A phenylalanine sits amid the greasy side chains on one helical face of PSF3, a subunit of the GINS DNA replication complex. This fungal protein is our target, and its partner is a two-helix minibinder of 64 residues. All structures and outcomes here are computed, and none has been confirmed by experiment.

Target sequence: MEDYYDVDAILAEQQRLPLIFKIHAEGLGYLDGSEEPDLAENTRLELPFWLVKQLAQHREWFEVEIPKCYGAKVRNSLRACSTNVNFHSLNPYYYLYGLLLVDLLDDVDLNMVLADAFKARIQLIMDYTQTVQNRVQAEFVTILDETEKELYKIGADSQAALRKWNNRTLFRLKTAEVLQIHGKSTF

Starting binder: NEERIIIIAFFYAPFPIRALKFYMKLLIAKIKNSGDGEEEIEEVKEEIKEFLEMFLDWAIKKAQ

Predicted starting complex, target first:
Amino acid sequence: MEDYYDVDAILAEQQRLPLIFKIHAEGLGYLDGSEEPDLAENTRLELPFWLVKQLAQHREWFEVEIPKCYGAKVRNSLRACSTNVNFHSLNPYYYLYGLLLVDLLDDVDLNMVLADAFKARIQLIMDYTQTVQNRVQAEFVTILDETEKELYKIGADSQAALRKWNNRTLFRLKTAEVLQIHGKSTF
Amino acid sequence: NEERIIIIAFFYAPFPIRALKFYMKLLIAKIKNSGDGEEEIEEVKEEIKEFLEMFLDWAIKKAQ
């Protein structure tokens, strides 16, 4: 329910996916931005993912090209050490768009790579929410995708709330000590 | 000590809840793409258990 109006999900679905039409398609020439009424065989297009999803009823019409940031080279880097990869530079919506590709292409390997990466990187995110050095935190956040940034913010807010709770507790104890020392004036 | 763990879990609960919600999206996609195996469902259950144990262990360590 809450995901129906998620801005990040909408932005992920607007990302373009390269494809090649393998048939002559009557009346679809406008997709290539040409004045030709039809779409020629072997035409390369980049269409928003939500439109490719609608065209997926006719998968025999086109071939999808997997973006390089989800290619074998990146997958191997993630298998070796997922915590060192800069997701923000690859795709700010790396998990969300990756899930869209998994569903479109039935790519079990990509799905497994994403799940394993999320589990490993979430542990690192939890640890960095405890860091008191603002520069170290800011540098760490620069490698996160938008899903991970949301999680980092939630954890950082939780840490801040816990610190305020502890400070209020210490303040109450300090006030009680002052009241117990009644009658000893230093001013 | 048990009081400190409860306080930490209370303030940090939004984090593992939101993380698990997203992790479930990844795990559900795995089931859809695997062709409906009951073995995949049992693997998903174990992954969820392991994730929750990871957070509990983290909270215990933080309480120390």
């Amino acid at each position: 329910m809450e995901d129906y109006y998620d801005v990040d999900a909408i932005l992920a679905e607007q990302q373009r996916l390269p494809l090649i039409f393998k048939i002559h398609a009557e009346g679809l020439g406008y997709l290539d931005g040409s004045e030709e009424p039809d779409l020629a065989e072997n035409t390369r297009l980049e269409l928003p993912f939500w439109l490719v999803k609608q065209l997926a009823q006719h998968r025999e019409w086109f071939e999808v090209e997997i973006p390089k940031c989800y290619g074998a080279k990146v997958r191997n880097s993630l298998r070796a050490c997922s915590t060192n990869v800069n997701f923000h530079s690859l795709n700010p919506y790396y998990y969300l768009y990756g899930l869209l590709l998994v569903d479109l292409l039935d790519d079990v390997d990509l799905n497994m790579v994403l799940a394993d990466a999320f589990k490993a990187r979430i542990q690192l995110i939890m640890d960095y929410t405890q860091t008191v050095q603002n520069r170290v935190q800011a540098e760490f956040v620069t490698i996160l995708d938008e899903t991970e940034k949301e999680l980092y913010k939630i954890g950082a807010d939780s840490q801040a709330a816990l610190r305020k709770w502890n400070n209020r507790t210490l303040f109450r104890l300090k006030t009680a000590e002052v009241l117990q020392i009644h009658g000893k004036s230093t001013f | 000590n048990e009081e400190r763990i409860i306080i930490i879990a209370f303030f940090y609960a939004p984090f593992p809840i939101r993380a698990l919600k997203f992790y479930m999206k990844l795990l559900i996609a795995k089931i859809k793409n695997s062709g409906d195996g009951e073995e995949e469902i049992e693997e998903v259950k174990e992954e969820i258990k392991e994730f929750l144990e990871m957070f509990l262990d983290w909270a215990i360590k933080k309480a120390q």

That phenylalanine is the target's F118, and the binder's first helix surrounds it with F22, Y23 and L26. The same helix reaches target W165 with F11 and target D106 with N33, while the second helix lies along target K119, M126 and Q130. Substitutions are always in the binder, and each trial is compared with the working design, the best one so far.

Is the F15I+K21N+Y23D+K30Y variant predicted to be a stronger binder? No, it is far weaker. It has no reliable pose, so only the old contacts can guide us. Binder F15 lay among target I122, I125, M126 and L151, and binder Y23 covered target F118. An aspartate beside that ring plausibly costs a lot, though the four changes cannot be separated.

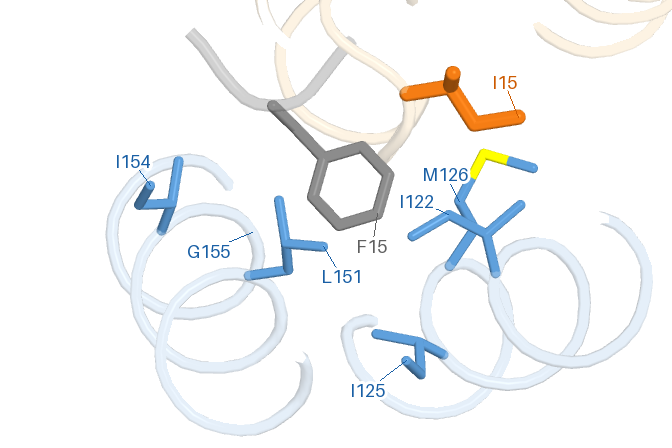
F15I laid onto the earlier pose near target I122, M126 and L151, with the old side chain gray, the new one orange and the target's residues blue. The close-ups each come from a single predicted structure, whose polar contacts are dashed; the text counts only contacts that most of the models share.

If the binder carried K25E+N33L+M54L+W58I, would its modelled binding get stronger? No, it would stay about the same. Binder L33 adds contact with target V108 and N111, but position 25 loses its salt bridge to target D3, and positions 54 and 58 let go of target I122 and Q130. Gains and losses may cancel.

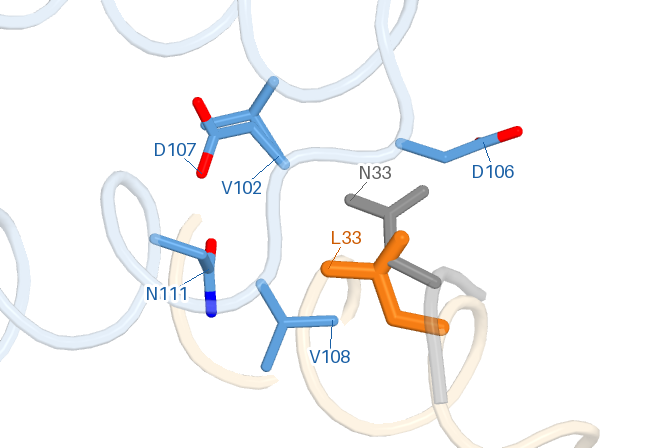
N33L beside target D106, V108 and N111.

Would N33L alone make the binder better? Probably, yes, by the prediction. The asparagine, on the first helix, touched only target D106. Leucine keeps that contact and reaches target V108 and N111, and a nonpolar side chain likely suits the valine better. N33L joins the working design.

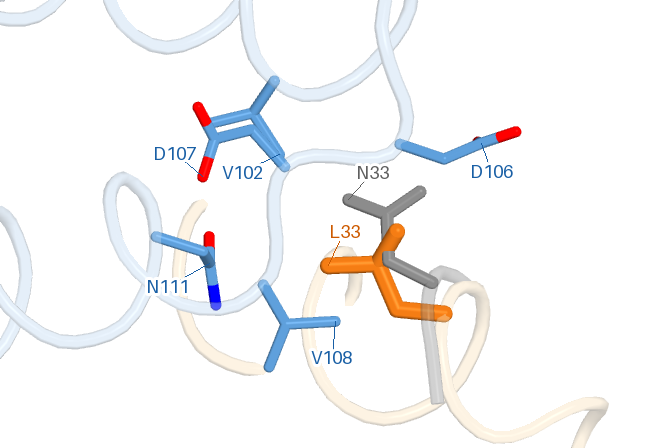
N33L on its own, with target V102, D106, V108 and N111.

Does F22Y+Y23I+L33Y+W58F lose or gain predicted affinity? It loses a great deal. Binder Y22 hydrogen bonds to target E150 but leaves target Y95, L96 and L99, as though the hydroxyl draws the ring out of its greasy seat. Binder I23 gives up target A115, Y33 trades target V108 and N111 for V102 and D103, and F58 cannot make tryptophan's hydrogen bond to target D127. The new polar contacts seem not to repay these losses.

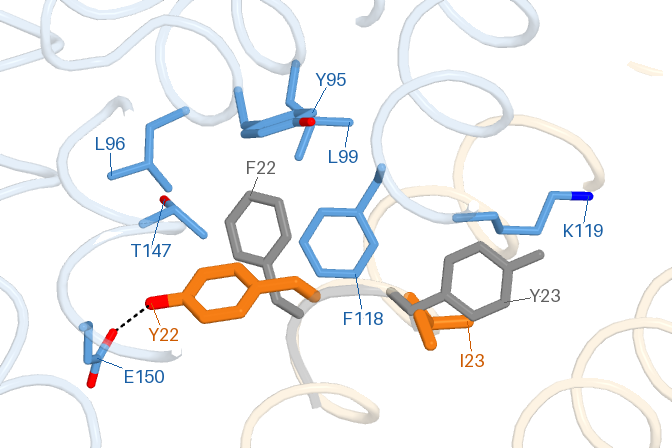
F22Y and Y23I among target Y95, L96, L99, F118 and E150.

Is any binding benefit expected from F11K? None, it is a liability. The backbone hydrogen bond to target S158 survives, as does contact with target L162, but the lysine no longer touches target A161 or W165. A flexible, charged chain is probably a poor replacement for a ring against this nonpolar patch.

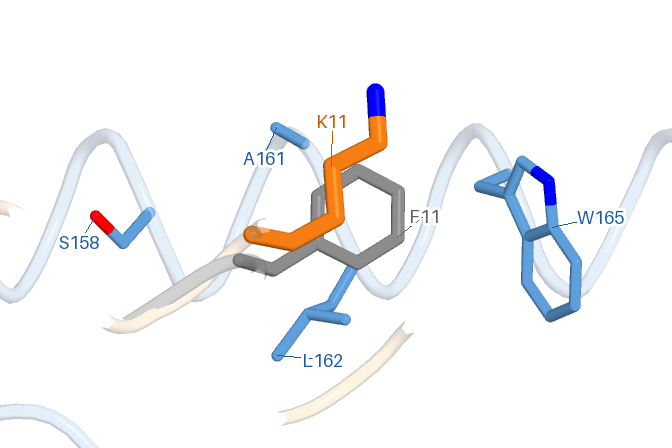
F11K beside target S158, A161, L162 and W165.

Is the R18K variant a stronger binder in the model? No, it binds about as well. The lysine loses the salt bridge to target E150, yet still lies against target L151 and I154 and adds target Y5. The side chain's hydrocarbon stem may matter more here than that ion pair. The working design keeps arginine.

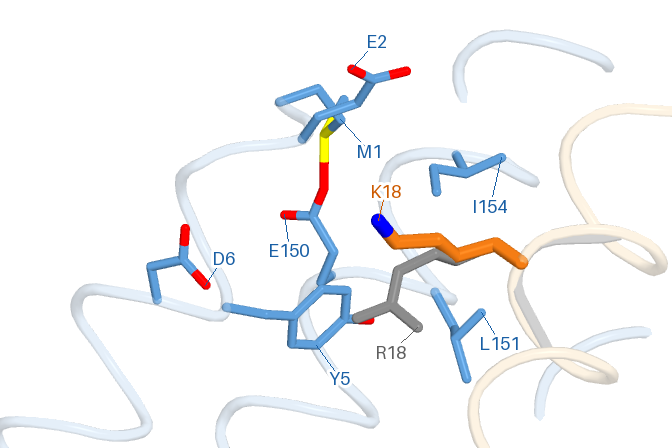
R18K near target Y5, E150, L151 and I154.

With I7F+A19V+K25L+L33F, would predicted binding get stronger? No, it would weaken sharply. Binder F7 finds no lasting contact, L25 only grazes target L99, and F33 loses target N111. Binder V19 gains target F118, but nearby binder F15 slips off target I122 and I125. The extra bulk at 19 may displace its neighbor, though no trial tests it alone.

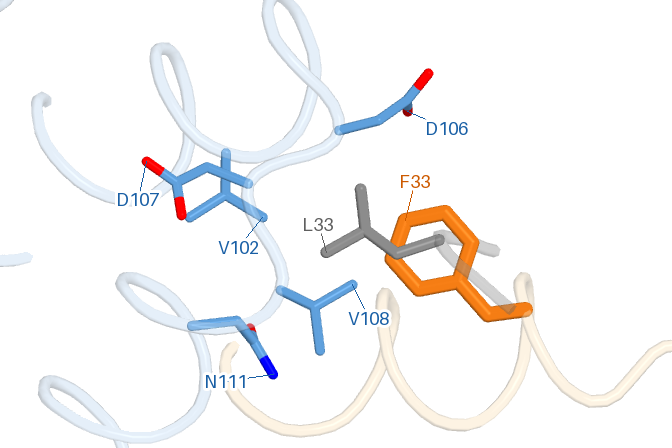
L33F beside target D106, V108 and N111.

Would F11V+Y12L+F22W+L33P make the binder better? Probably not; the prediction looks much worse. Binder V11 falls short of target W165, and L12 cannot form tyrosine's hydrogen bonds to target T129 and Q130. The larger W22 loses target Y95 and L99, while P33, a residue that tends to break helices, loses its hold on the target. Any of these could contribute.

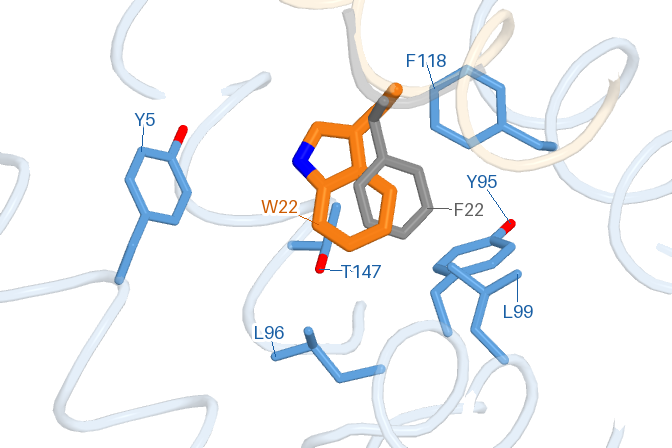
F22W among target Y95, L96, L99, F118 and T147.

Does K62Q gain or lose computed affinity? Neither. Near the end of the second helix, glutamine still rests on target Q130 but drops the lysine's hydrogen bond to it. That bond appears to be worth little, perhaps because water competes for it at the edge of the interface. The lysine stays.

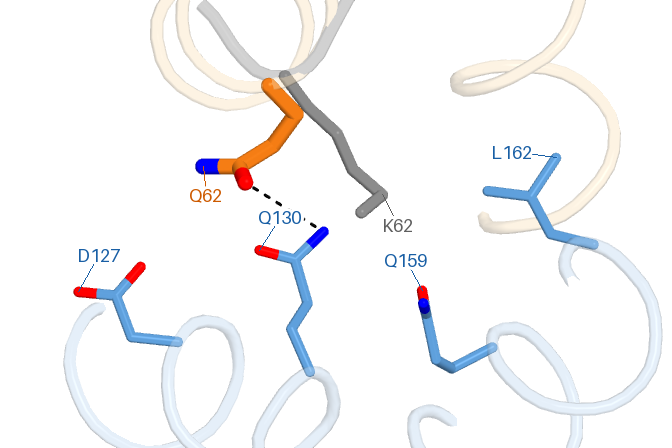
K62Q near target D127, Q130 and Q159.

Is there a predicted benefit from R18K+F22N+L33Y+F55L? None, it is a serious liability. Binder K18 keeps the salt bridge to target E150 this time, L55 still touches target M126, and Y33 again leaves target V108 for D103. The small, polar N22 retains only target F118, abandoning target Y95, L96, L99 and T147. That emptied pocket is a likely culprit, though it is not isolated.

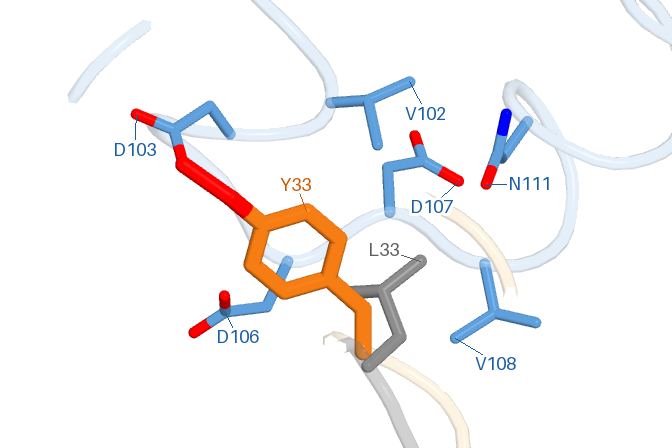
L33Y beside target V102, D103, D106 and V108.

Is F15N+E50F+F55L+K62S modelled as a stronger binder? No, it is much weaker, and the model cannot place it with confidence. Binder position 15 turns polar where it faced the target's hydrophobic I122, M126 and L151, and position 50 loses the charge that paired with target K119. Both are plausible costs, but there are no new contacts to check them against.

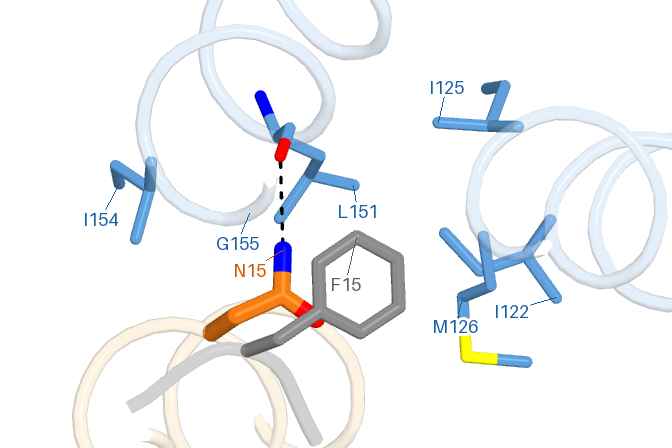
F15N with target I122, I125, M126 and L151.

If the binder carried K62F, would its predicted binding strengthen? No, it would stay about level. The ring touches target Q130 and L162, while binder positions 62 and 12 both lose hydrogen bonds to target Q130. As with glutamine, this position seems tolerant, and the working design is unchanged.

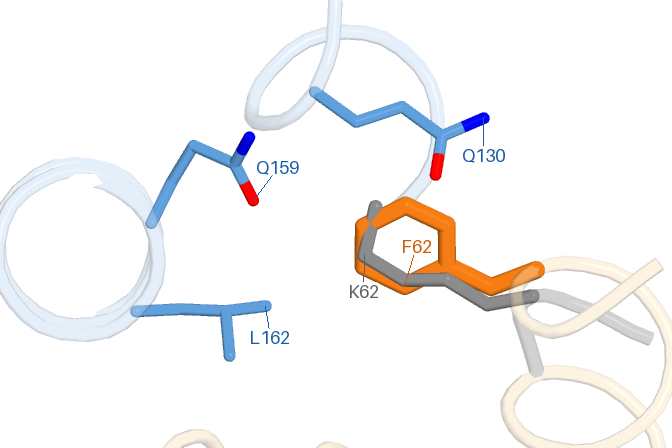
K62F near target Q130, Q159 and L162.

Would F15K+Y23D+M54E+K62Y improve the binder? Probably not; it is predicted to be far worse, with no trustworthy pose. Binder positions 15 and 23 both faced nonpolar target surface and now carry charges. Burying a charge without a partner means stripping away its water for little return, which may explain the result.

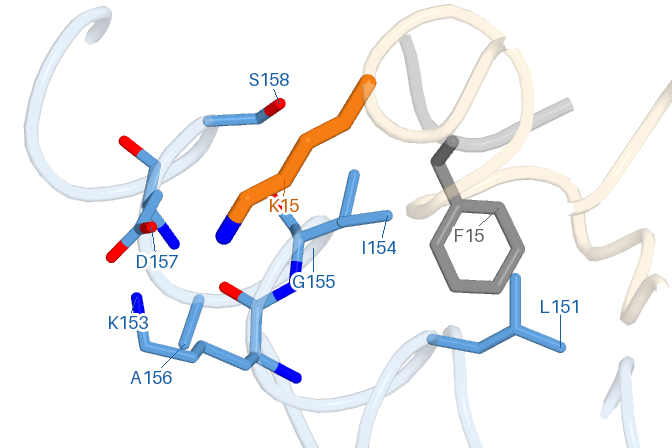
F15K laid onto the earlier pose, near target L151, I154 and G155.

Does Y12R lose or gain affinity in the prediction? It loses heavily. The tyrosine lay on target S158 and Q159 and hydrogen bonded to target T129 and Q130, whereas arginine makes no stable contact. Neighboring binder F11 also loses target S158, A161 and L162, which suggests that the tyrosine seats this whole end of the first helix.

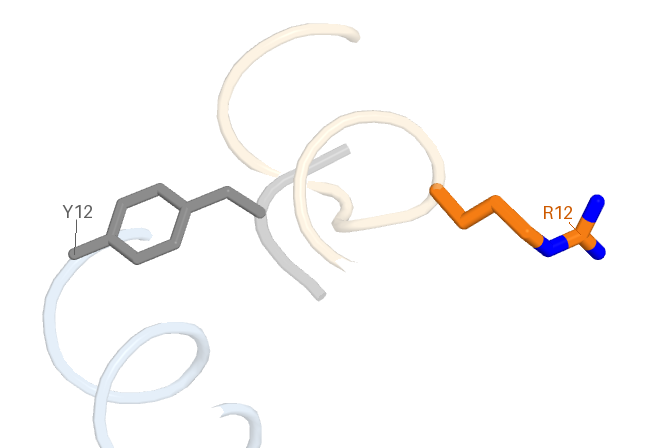
Y12R with the old binder laid onto the new pose, where no target residue is close enough to draw.

Does the model find any benefit in I5T+F15L+L26F+K30R? Yes, a clear predicted benefit. Binder F26 keeps leucine's contacts with target L99, L114, A115 and F118, along with the backbone hydrogen bond to target N111, and now also presses against target Y95 and N111. Binder L15 keeps only target I122 and M126, T5 stays off the interface, and R30 just brushes target N111. Fuller packing at 26 is an attractive explanation, but the credit belongs to the group. All four are carried forward.

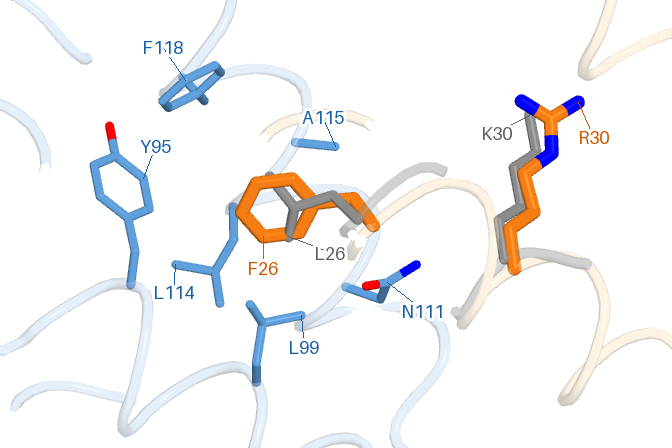
L26F and K30R near target Y95, L99, N111, L114, A115 and F118.

The best design overall is therefore I5T+F15L+L26F+K30R+N33L. It is predicted to bind far better than the start, with a confidently modelled interface.

Final binder: NEERTIIIAFFYAPLPIRALKFYMKFLIARIKLSGDGEEEIEEVKEEIKEFLEMFLDWAIKKAQ

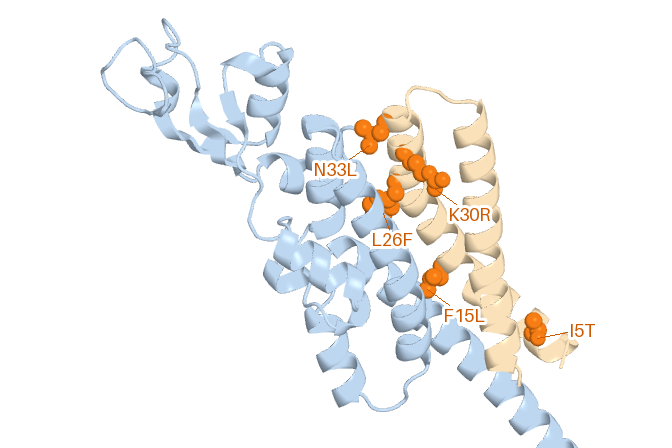
The final complex, with the target pale blue, the binder pale orange and the side chains that differ from the start as orange spheres.

The predictions favor a binder that lays nonpolar side chains along the target's helices. Around target F118, Y95 and L99, the best design uses binder F22, Y23 and F26. Binder position 15, facing target I122 and M126, accommodates phenylalanine or leucine. Single substitutions give the firmest lessons, favoring F11 against target W165, Y12 by target S158 and Q159, and L33 against target V108. On the second helix, binder W58 covers target M126 and Q130, and E47 pairs with target K119. Binder position 18 accepts either long basic residue, and 62 tolerates quite different chemistry.

The predictions argue against lysine at binder position 11 and arginine at 12. With less certainty, because these came in groups, they also disfavor polar, charged or beta-branched residues at 15, aspartate or isoleucine at 23, replacing F22, and an aromatic residue or proline at 33.